# Antibody substitutions against a Pontibacillus DUF1878 family protein

Target sequence: MHYEEKIVAYAEMFNQKKDYVQCHHISREMLLEGEHRDVAKCLATLSALLEQAEKEKWAGYQKLYSKLMLQLNQVEGFPFDRPSLIRQLQTFDEQVKQSVEVPTIILYKTM

Starting Fv, with heavy (H:) and light (L:) chains each numbered sequentially: VH: QVQLQESGPELVKPGASVKISCKASGYTFTKYGMSWVKQSNGKSLEWIGIIRTLNGRINYNQKFKGKATLTVDQASSTAYMQLNSLTSEDSAVYYCVRMNYSLMMFDYWGQGTTLTVSS VL: DIVLTQSPSSIYASLGERVTLTCKASQDLLNYLNWFQQKPGKSPKTLIYRASNLADGVPSRFSGGGSGQDYSLTISSLEFEDIGIYYCLQLVDTPKTFGGGTRLEIK

Predicted structure:
């Protein structure tokens, strides 16, 4: 599967299915291919973050949140709207422990 | 006022199943999680799992996967726990407890349901 | 799984004494620790949330402290109604786990 096809598959799985385990598998396949490694790392960390939140594993969640924010600050060629994702993650972090539901994050394509 | 009313005591035979109810009142049921706790020998406490009352998502203690099944009925503001394939080791008091996520607190406990599994 | 070790296992104290219970965790709890009381024959009642915050309706003689892996519950002046078993509970990670309890009795 080509890189662009994997990005589309990831976004569909993330936005529509909210299947973060499958999102994690897609990003791991991207890492194994060696192309766009920094993007693949960001997407893997994002998937893992949401998995930990759903499992209520807050110690791991907190470490992954810090890691993801650093990765997003450094990544080049990120295929989604990065400022939007960062703002959503900040709101998510403020709310995720205060709600019976895990808040929604949506990946938007870059213009 | 918040109240969690559990179903009454159960005396059952080994191999049977039982379904314990926890009726919530005095608050918006879907704004809080519902957790279940086993107390053995009047002291030893084990977390069984938690159900997100709005969407039915469950986190189980792995020890109780296959033993316990958690469900909710939003219309009646009632949480349920079914215990299957009962043995004498399942004899205990079972509590429902409300999870207040904003405070990270088990804030209200049911009165407990005594289960006795006897041949 | 996070292990919570409570000490002492039992306390015998006089009315009016200051009593301190401890809860030691096998890893950092990020202060997501509850203390609750179970009086004989009764259901549990949560006293403290997030390590140090007093739950509504709990007398001010109760206080919680500590951080990281080491937590405490203090009763500043013991009253007869404080008889029971006290437990710590961590909510940082699933599975959620409990301490073994500290039994508090009056001399």

Every structure and binding outcome described here was computed rather than measured.

## The third loops and their neighbors

The first mutant changed H:tyrosine 32 to tryptophan (CDR-H1), H:tyrosine 101 to phenylalanine (CDR-H3), and L:aspartate 93 to serine and L:threonine 94 to glutamine (CDR-L3). Predicted affinity was far lower than for the starting design, which remained the current lead. No reliable complex emerged. In the lead, H:Tyr101 hydrogen-bonded to Glu56 (unprefixed residues are the target's), while L:Asp93 and L:Thr94 bonded to the backbone between Lys55 and Ala59. Disturbing this polar network may have been costly.

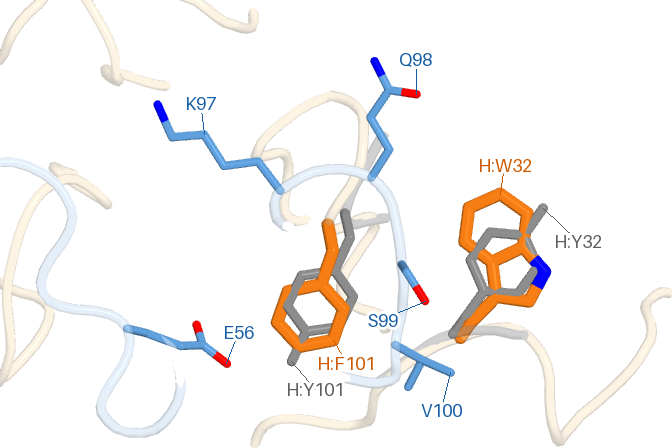
H:tyrosine 101 to phenylalanine and H:tyrosine 32 to tryptophan are overlaid on the lead's pose, with old side chains gray, new ones orange, and target Glu56 and Lys97–Val100 blue. In every panel, a dashed line is a polar contact in that particular model; the discussion ignores those that don't recur across predictions.

Changing H:asparagine 55 to arginine and H:asparagine 59 to lysine (CDR-H2), H:serine 102 to threonine and L:lysine 96 to arginine was disfavored by the calculation. H:Arg55 gained contact with Glu101, and L:Arg96 kept the Glu56 salt bridge. However, H:Lys59 lost the hydrogen bond to the Glu54 backbone and only grazed Lys55, perhaps through charge repulsion. H:Thr102 also loosened from Gln98.

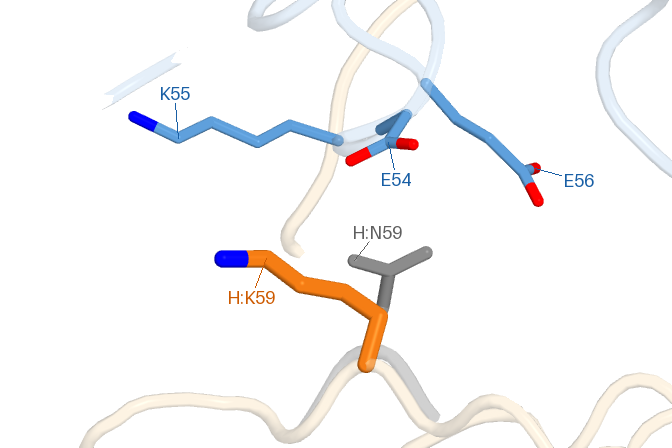
H:asparagine 59 to lysine is shown beside Glu54, Lys55 and Glu56.

A mutant pairing H:tyrosine 32 to valine with L:aspartate 93 to arginine ranked far lower. It had no dependable pose. The tyrosine had only brushed Val100, whereas the aspartate lay against Lys57 and bonded to the Trp58 and Ala59 backbone. Arginine cannot accept such hydrogen bonds, making it the likelier cause.

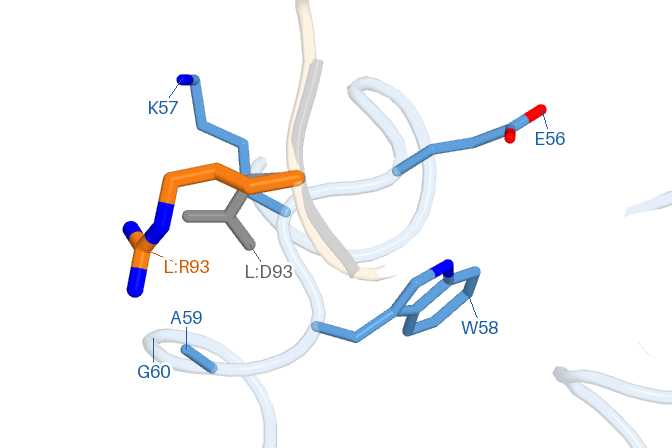
L:aspartate 93 to arginine is overlaid on the lead's pose near Lys57, Trp58 and Ala59.

With H:tyrosine 32 to leucine, H:asparagine 55 to arginine, H:tyrosine 101 to threonine and L:tyrosine 32 to serine (CDR-L1), binding was much less likely, by the model. H:Thr101 touched Lys97 but gave up Glu56 and Gln98–Val100, and L:Ser32 lost the tyrosine's hold on Lys97. H:Arg52 also released the Val100 backbone. A new H:Arg55–Glu101 salt bridge apparently could not compensate.

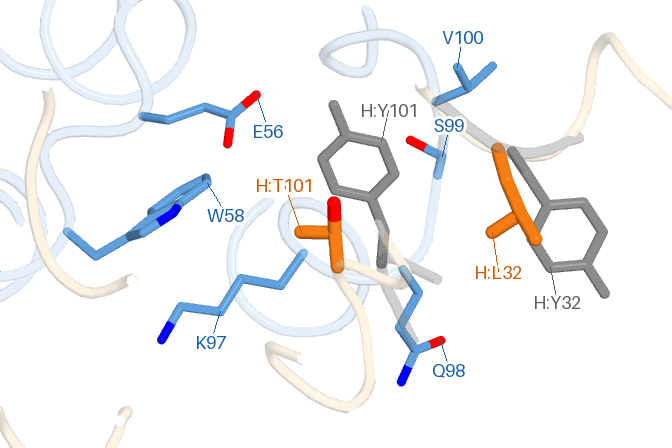
H:tyrosine 101 to threonine and H:tyrosine 32 to leucine appear with Glu56 and Lys97–Val100.

The next mutant combined H:tyrosine 32 to phenylalanine, H:arginine 57 to lysine, H:tyrosine 101 to phenylalanine and L:aspartate 93 to threonine. The calculation strongly disfavored it. H:Lys57 retained a salt bridge to Glu54, and H:Phe101 still covered Gln98–Val100 but had no hydroxyl for Glu56. L:Thr93 lost the aspartate's bonds to the target backbone. These losses probably outweighed new hydrogen bonds from H:Arg52 and H:Asn59.

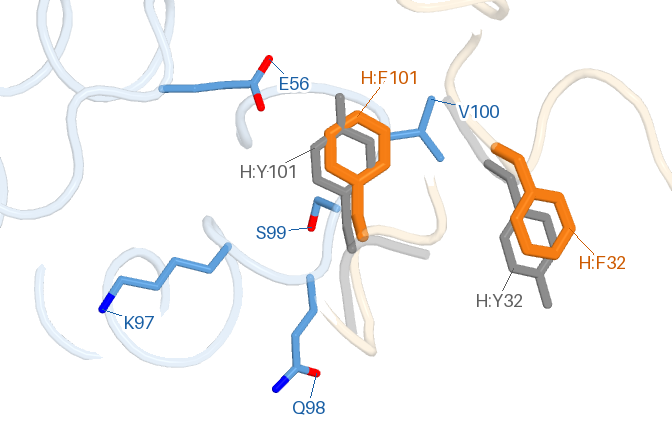
H:tyrosine 101 to phenylalanine and H:tyrosine 32 to phenylalanine appear with Glu56 and Gln98–Val100.

## The heavy chain around Glu56 and Val100

Substituting H:threonine 53 to serine (CDR-H2) and H:tyrosine 101 to histidine raised predicted affinity, and this mutant became the current lead. The smaller, polar ring preserved the Glu56 hydrogen bond and the packing on Gln98–Val100, while H:Ser53 made no persistent contact. H:Arg57 moved its salt bridge from Glu54 to Glu101 and bonded to the Glu54 backbone, and H:Arg52 replaced H:Leu54 against Glu101. This rearrangement may have helped, though neither substitution was tested alone.

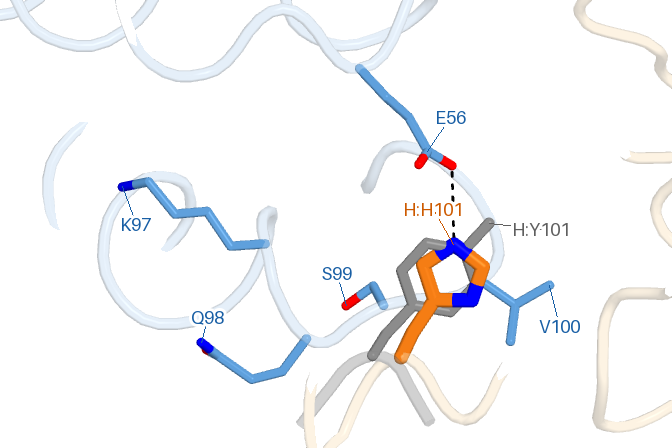
H:tyrosine 101 to histidine is shown with Glu56 and Gln98–Val100.

Reverting H:serine 53 to threonine and H:histidine 101 to tyrosine, together with H:serine 102 to glutamate and H:methionine 105 to lysine, gave a far lower rank. The tyrosine resumed its old contacts, but H:Arg52, H:Asn55 and H:Arg57 lost their interactions with Glu101. Neither new charge in CDR-H3 found a firm target partner.

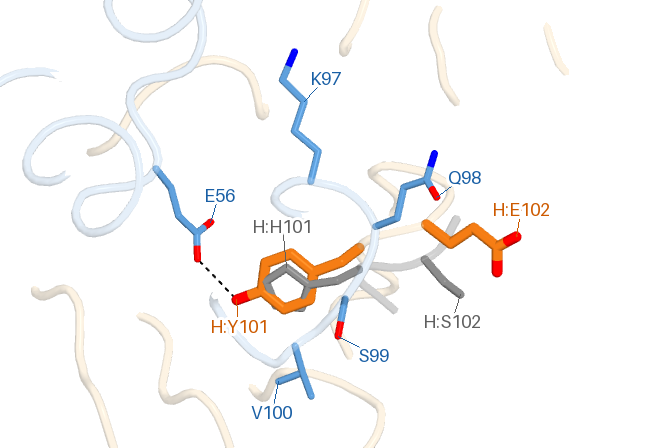
H:histidine 101 to tyrosine and H:serine 102 to glutamate appear near Glu56, Lys97 and Gln98.

Predicted affinity fell steeply with H:arginine 52 to tyrosine, H:serine 53 to valine, H:histidine 101 to tryptophan and L:leucine 30 to isoleucine (CDR-L1). The model found no trustworthy arrangement. H:Arg52 had linked the Glu56 carboxylate to the Val100 backbone, so losing its charge while enlarging H:His101 plausibly disrupted this region.

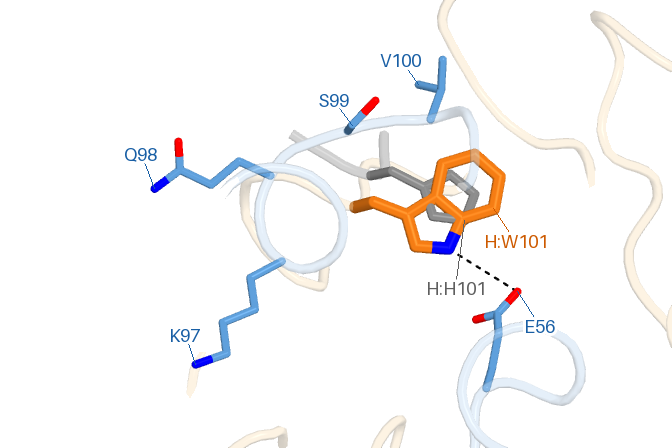
H:histidine 101 to tryptophan is shown with Glu56 and Lys97–Val100.

The mutant carrying H:arginine 52 to lysine and H:serine 102 to arginine ranked lower. Lysine reproduced the contacts of H:Arg52, and H:Arg102 merely skimmed Gln98, so local contacts did not explain the decline. One clue was that H:Arg57 returned its salt bridge from Glu101 to Glu54.

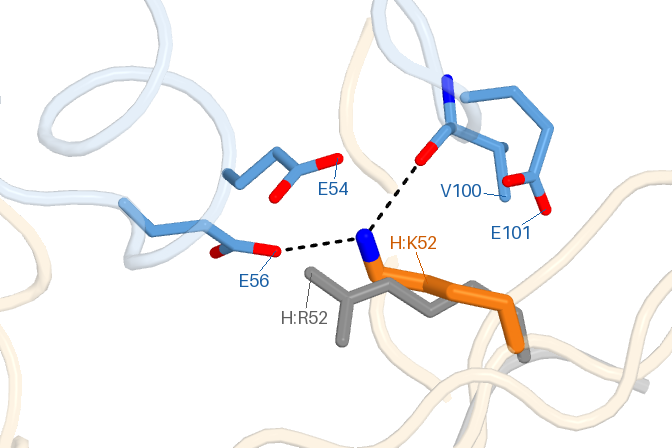
H:arginine 52 to lysine is shown among Glu54, Glu56, Val100 and Glu101.

## The surface around Trp58, Lys97 and Gln62

Another mutant introduced H:asparagine 55 to phenylalanine, H:methionine 104 to tryptophan, L:tyrosine 32 to methionine and L:lysine 96 to arginine. It was favored by the calculation and became the current lead. Where methionine had made only glancing contact, H:Trp104 lay against Lys97 and hydrogen-bonded to its backbone, as an indole can. L:Met32 packed on Trp58 instead of Lys97, and H:Phe55 exchanged a hydrogen bond to Glu101 for packing. L:Arg96 kept the Glu56 salt bridge, and H:Arg57 gained a bond to the Val100 backbone. Better nonpolar packing probably contributed, but no single substitution could be credited.

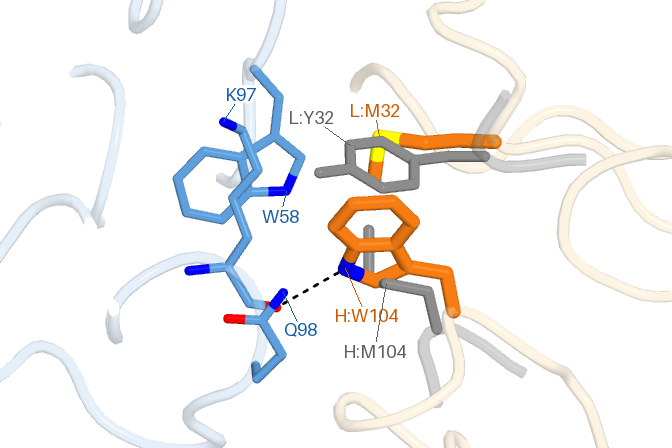
H:methionine 104 to tryptophan and L:tyrosine 32 to methionine appear with Trp58, Lys97 and Gln98.

Changing L:leucine 30 to isoleucine and L:arginine 96 to glutamine made binding less likely, by the model. Isoleucine still rested on Gln62, but neutral glutamine could not form the Glu56 salt bridge, which suggested that this charge mattered.

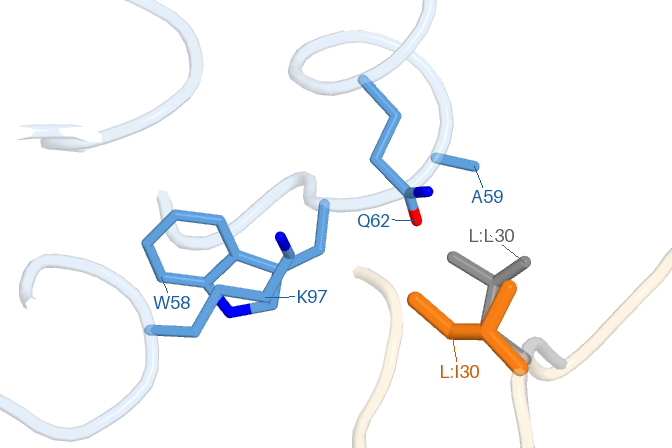
L:leucine 30 to isoleucine is shown near Trp58, Ala59 and Gln62.

The calculation heavily disfavored H:asparagine 59 to glycine with L:leucine 30 to proline. No credible pose was obtained. Glycine removed the amide that had bonded to the Glu54 backbone, and proline may have distorted CDR-L1 beside Gln62.

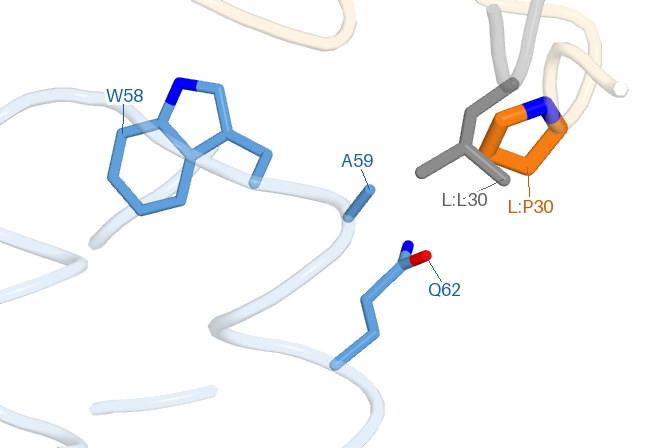
L:leucine 30 to proline is shown near Trp58, Ala59 and Gln62.

## The acidic patch and adjoining loops

A mutant with H:arginine 52 to methionine and H:arginine 57 to asparagine had much lower predicted affinity. Its placement on the target was uncertain. Both replacements were neutral, ruling out the arginines' salt bridges to Glu56 and Glu101, a likely reason for the decline.

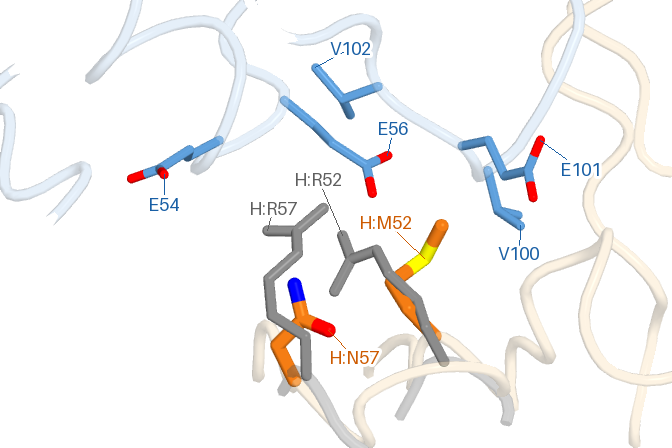
H:arginine 52 to methionine and H:arginine 57 to asparagine appear with Glu54, Glu56, Val100 and Glu101.

Combining H:arginine 57 to lysine, H:histidine 101 to tyrosine, L:leucine 91 to alanine and L:arginine 96 to lysine ranked far below the lead. H:Tyr101 and L:Lys96 still engaged Glu56, and position L:91 stayed peripheral. H:Lys57, however, reached Glu54 without Val100 or Glu101, perhaps because lysine offers fewer hydrogen-bonding directions than arginine. Despite some new contacts nearby, H:Trp104 lost its Lys97 backbone bond and L:Met32 left Trp58.

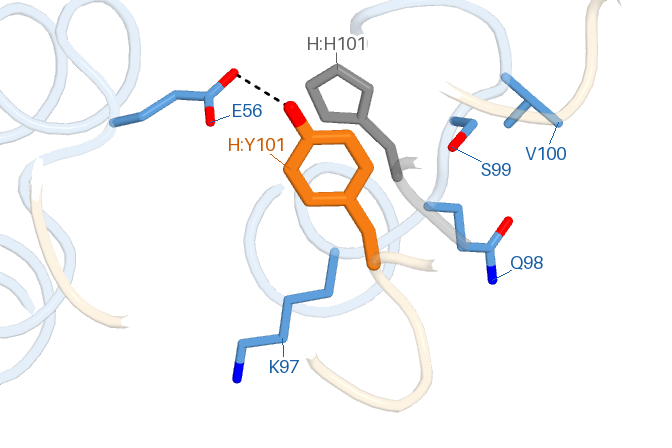
H:histidine 101 to tyrosine is shown with Glu56 and Lys97–Val100.

With H:glycine 33 to leucine, H:arginine 57 to leucine, H:serine 102 to aspartate and L:valine 92 to leucine, the mutant was far less likely to bind, by the model. No pose was well supported. Leucine could not supply the polar bonds of H:Arg57, and added bulk may have crowded Val100 at H:33, or Trp58 and Ala59 at L:92.

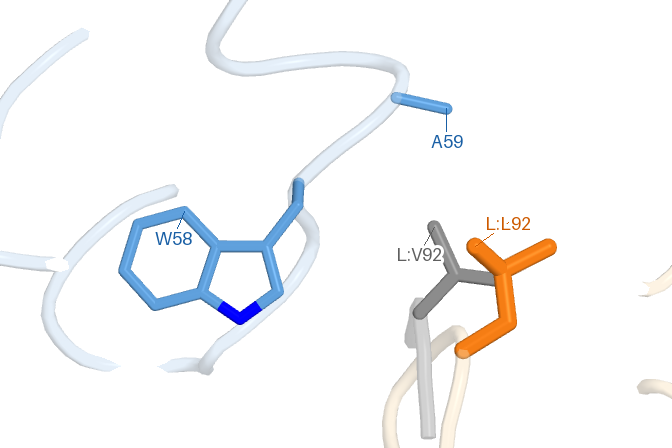
L:valine 92 to leucine is shown beside Trp58 and Ala59.

## The resulting interface

The best design carried H:Ser53, H:Phe55, H:His101, H:Trp104, L:Met32 and L:Arg96. It ranked far higher than the start, with a confidently predicted interface.

Its sequence was: VH: QVQLQESGPELVKPGASVKISCKASGYTFTKYGMSWVKQSNGKSLEWIGIIRSLFGRINYNQKFKGKATLTVDQASSTAYMQLNSLTSEDSAVYYCVRMNHSLWMFDYWGQGTTLTVSS VL: DIVLTQSPSSIYASLGERVTLTCKASQDLLNMLNWFQQKPGKSPKTLIYRASNLADGVPSRFSGGGSGQDYSLTISSLEFEDIGIYYCLQLVDTPRTFGGGTRLEIK

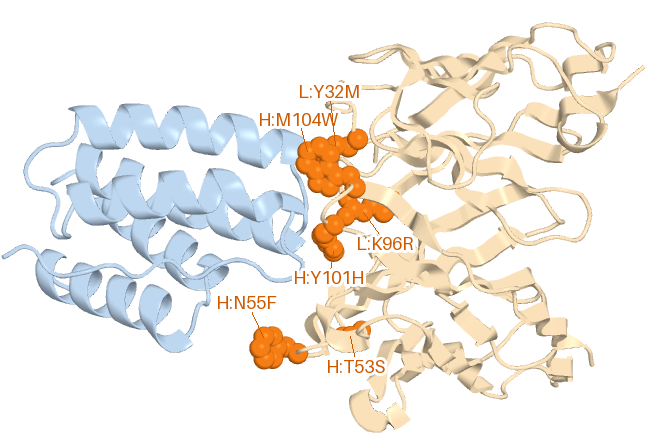
The final complex shows the target in pale blue, the binder in pale orange, and substituted side chains as orange spheres.

The predictions favored surrounding Glu56 with positive charges at H:52 and L:96 and a hydrogen-bonding ring at H:101, where the best design had histidine. They favored arginine at H:57 to span Glu54, Val100 and Glu101. The target backbone from Glu54 to Ala59 suited the short polar side chains of H:Asn59, L:Asp93 and L:Thr94. Around this core, the preferred packing came from aromatic rings at H:55 and H:104, against Glu101 and Lys97, and aliphatic side chains at L:30, L:32 and L:92, against Gln62, Trp58 and Ala59.

Because substitutions came in groups, individual preferences remained inferences. With that limit, the predictions argued against neutralizing the basic residues, shortening either CDR-H2 arginine to lysine, removing the polar ring at H:101, placing a charge at H:102, or replacing the side chains that bonded to the target backbone.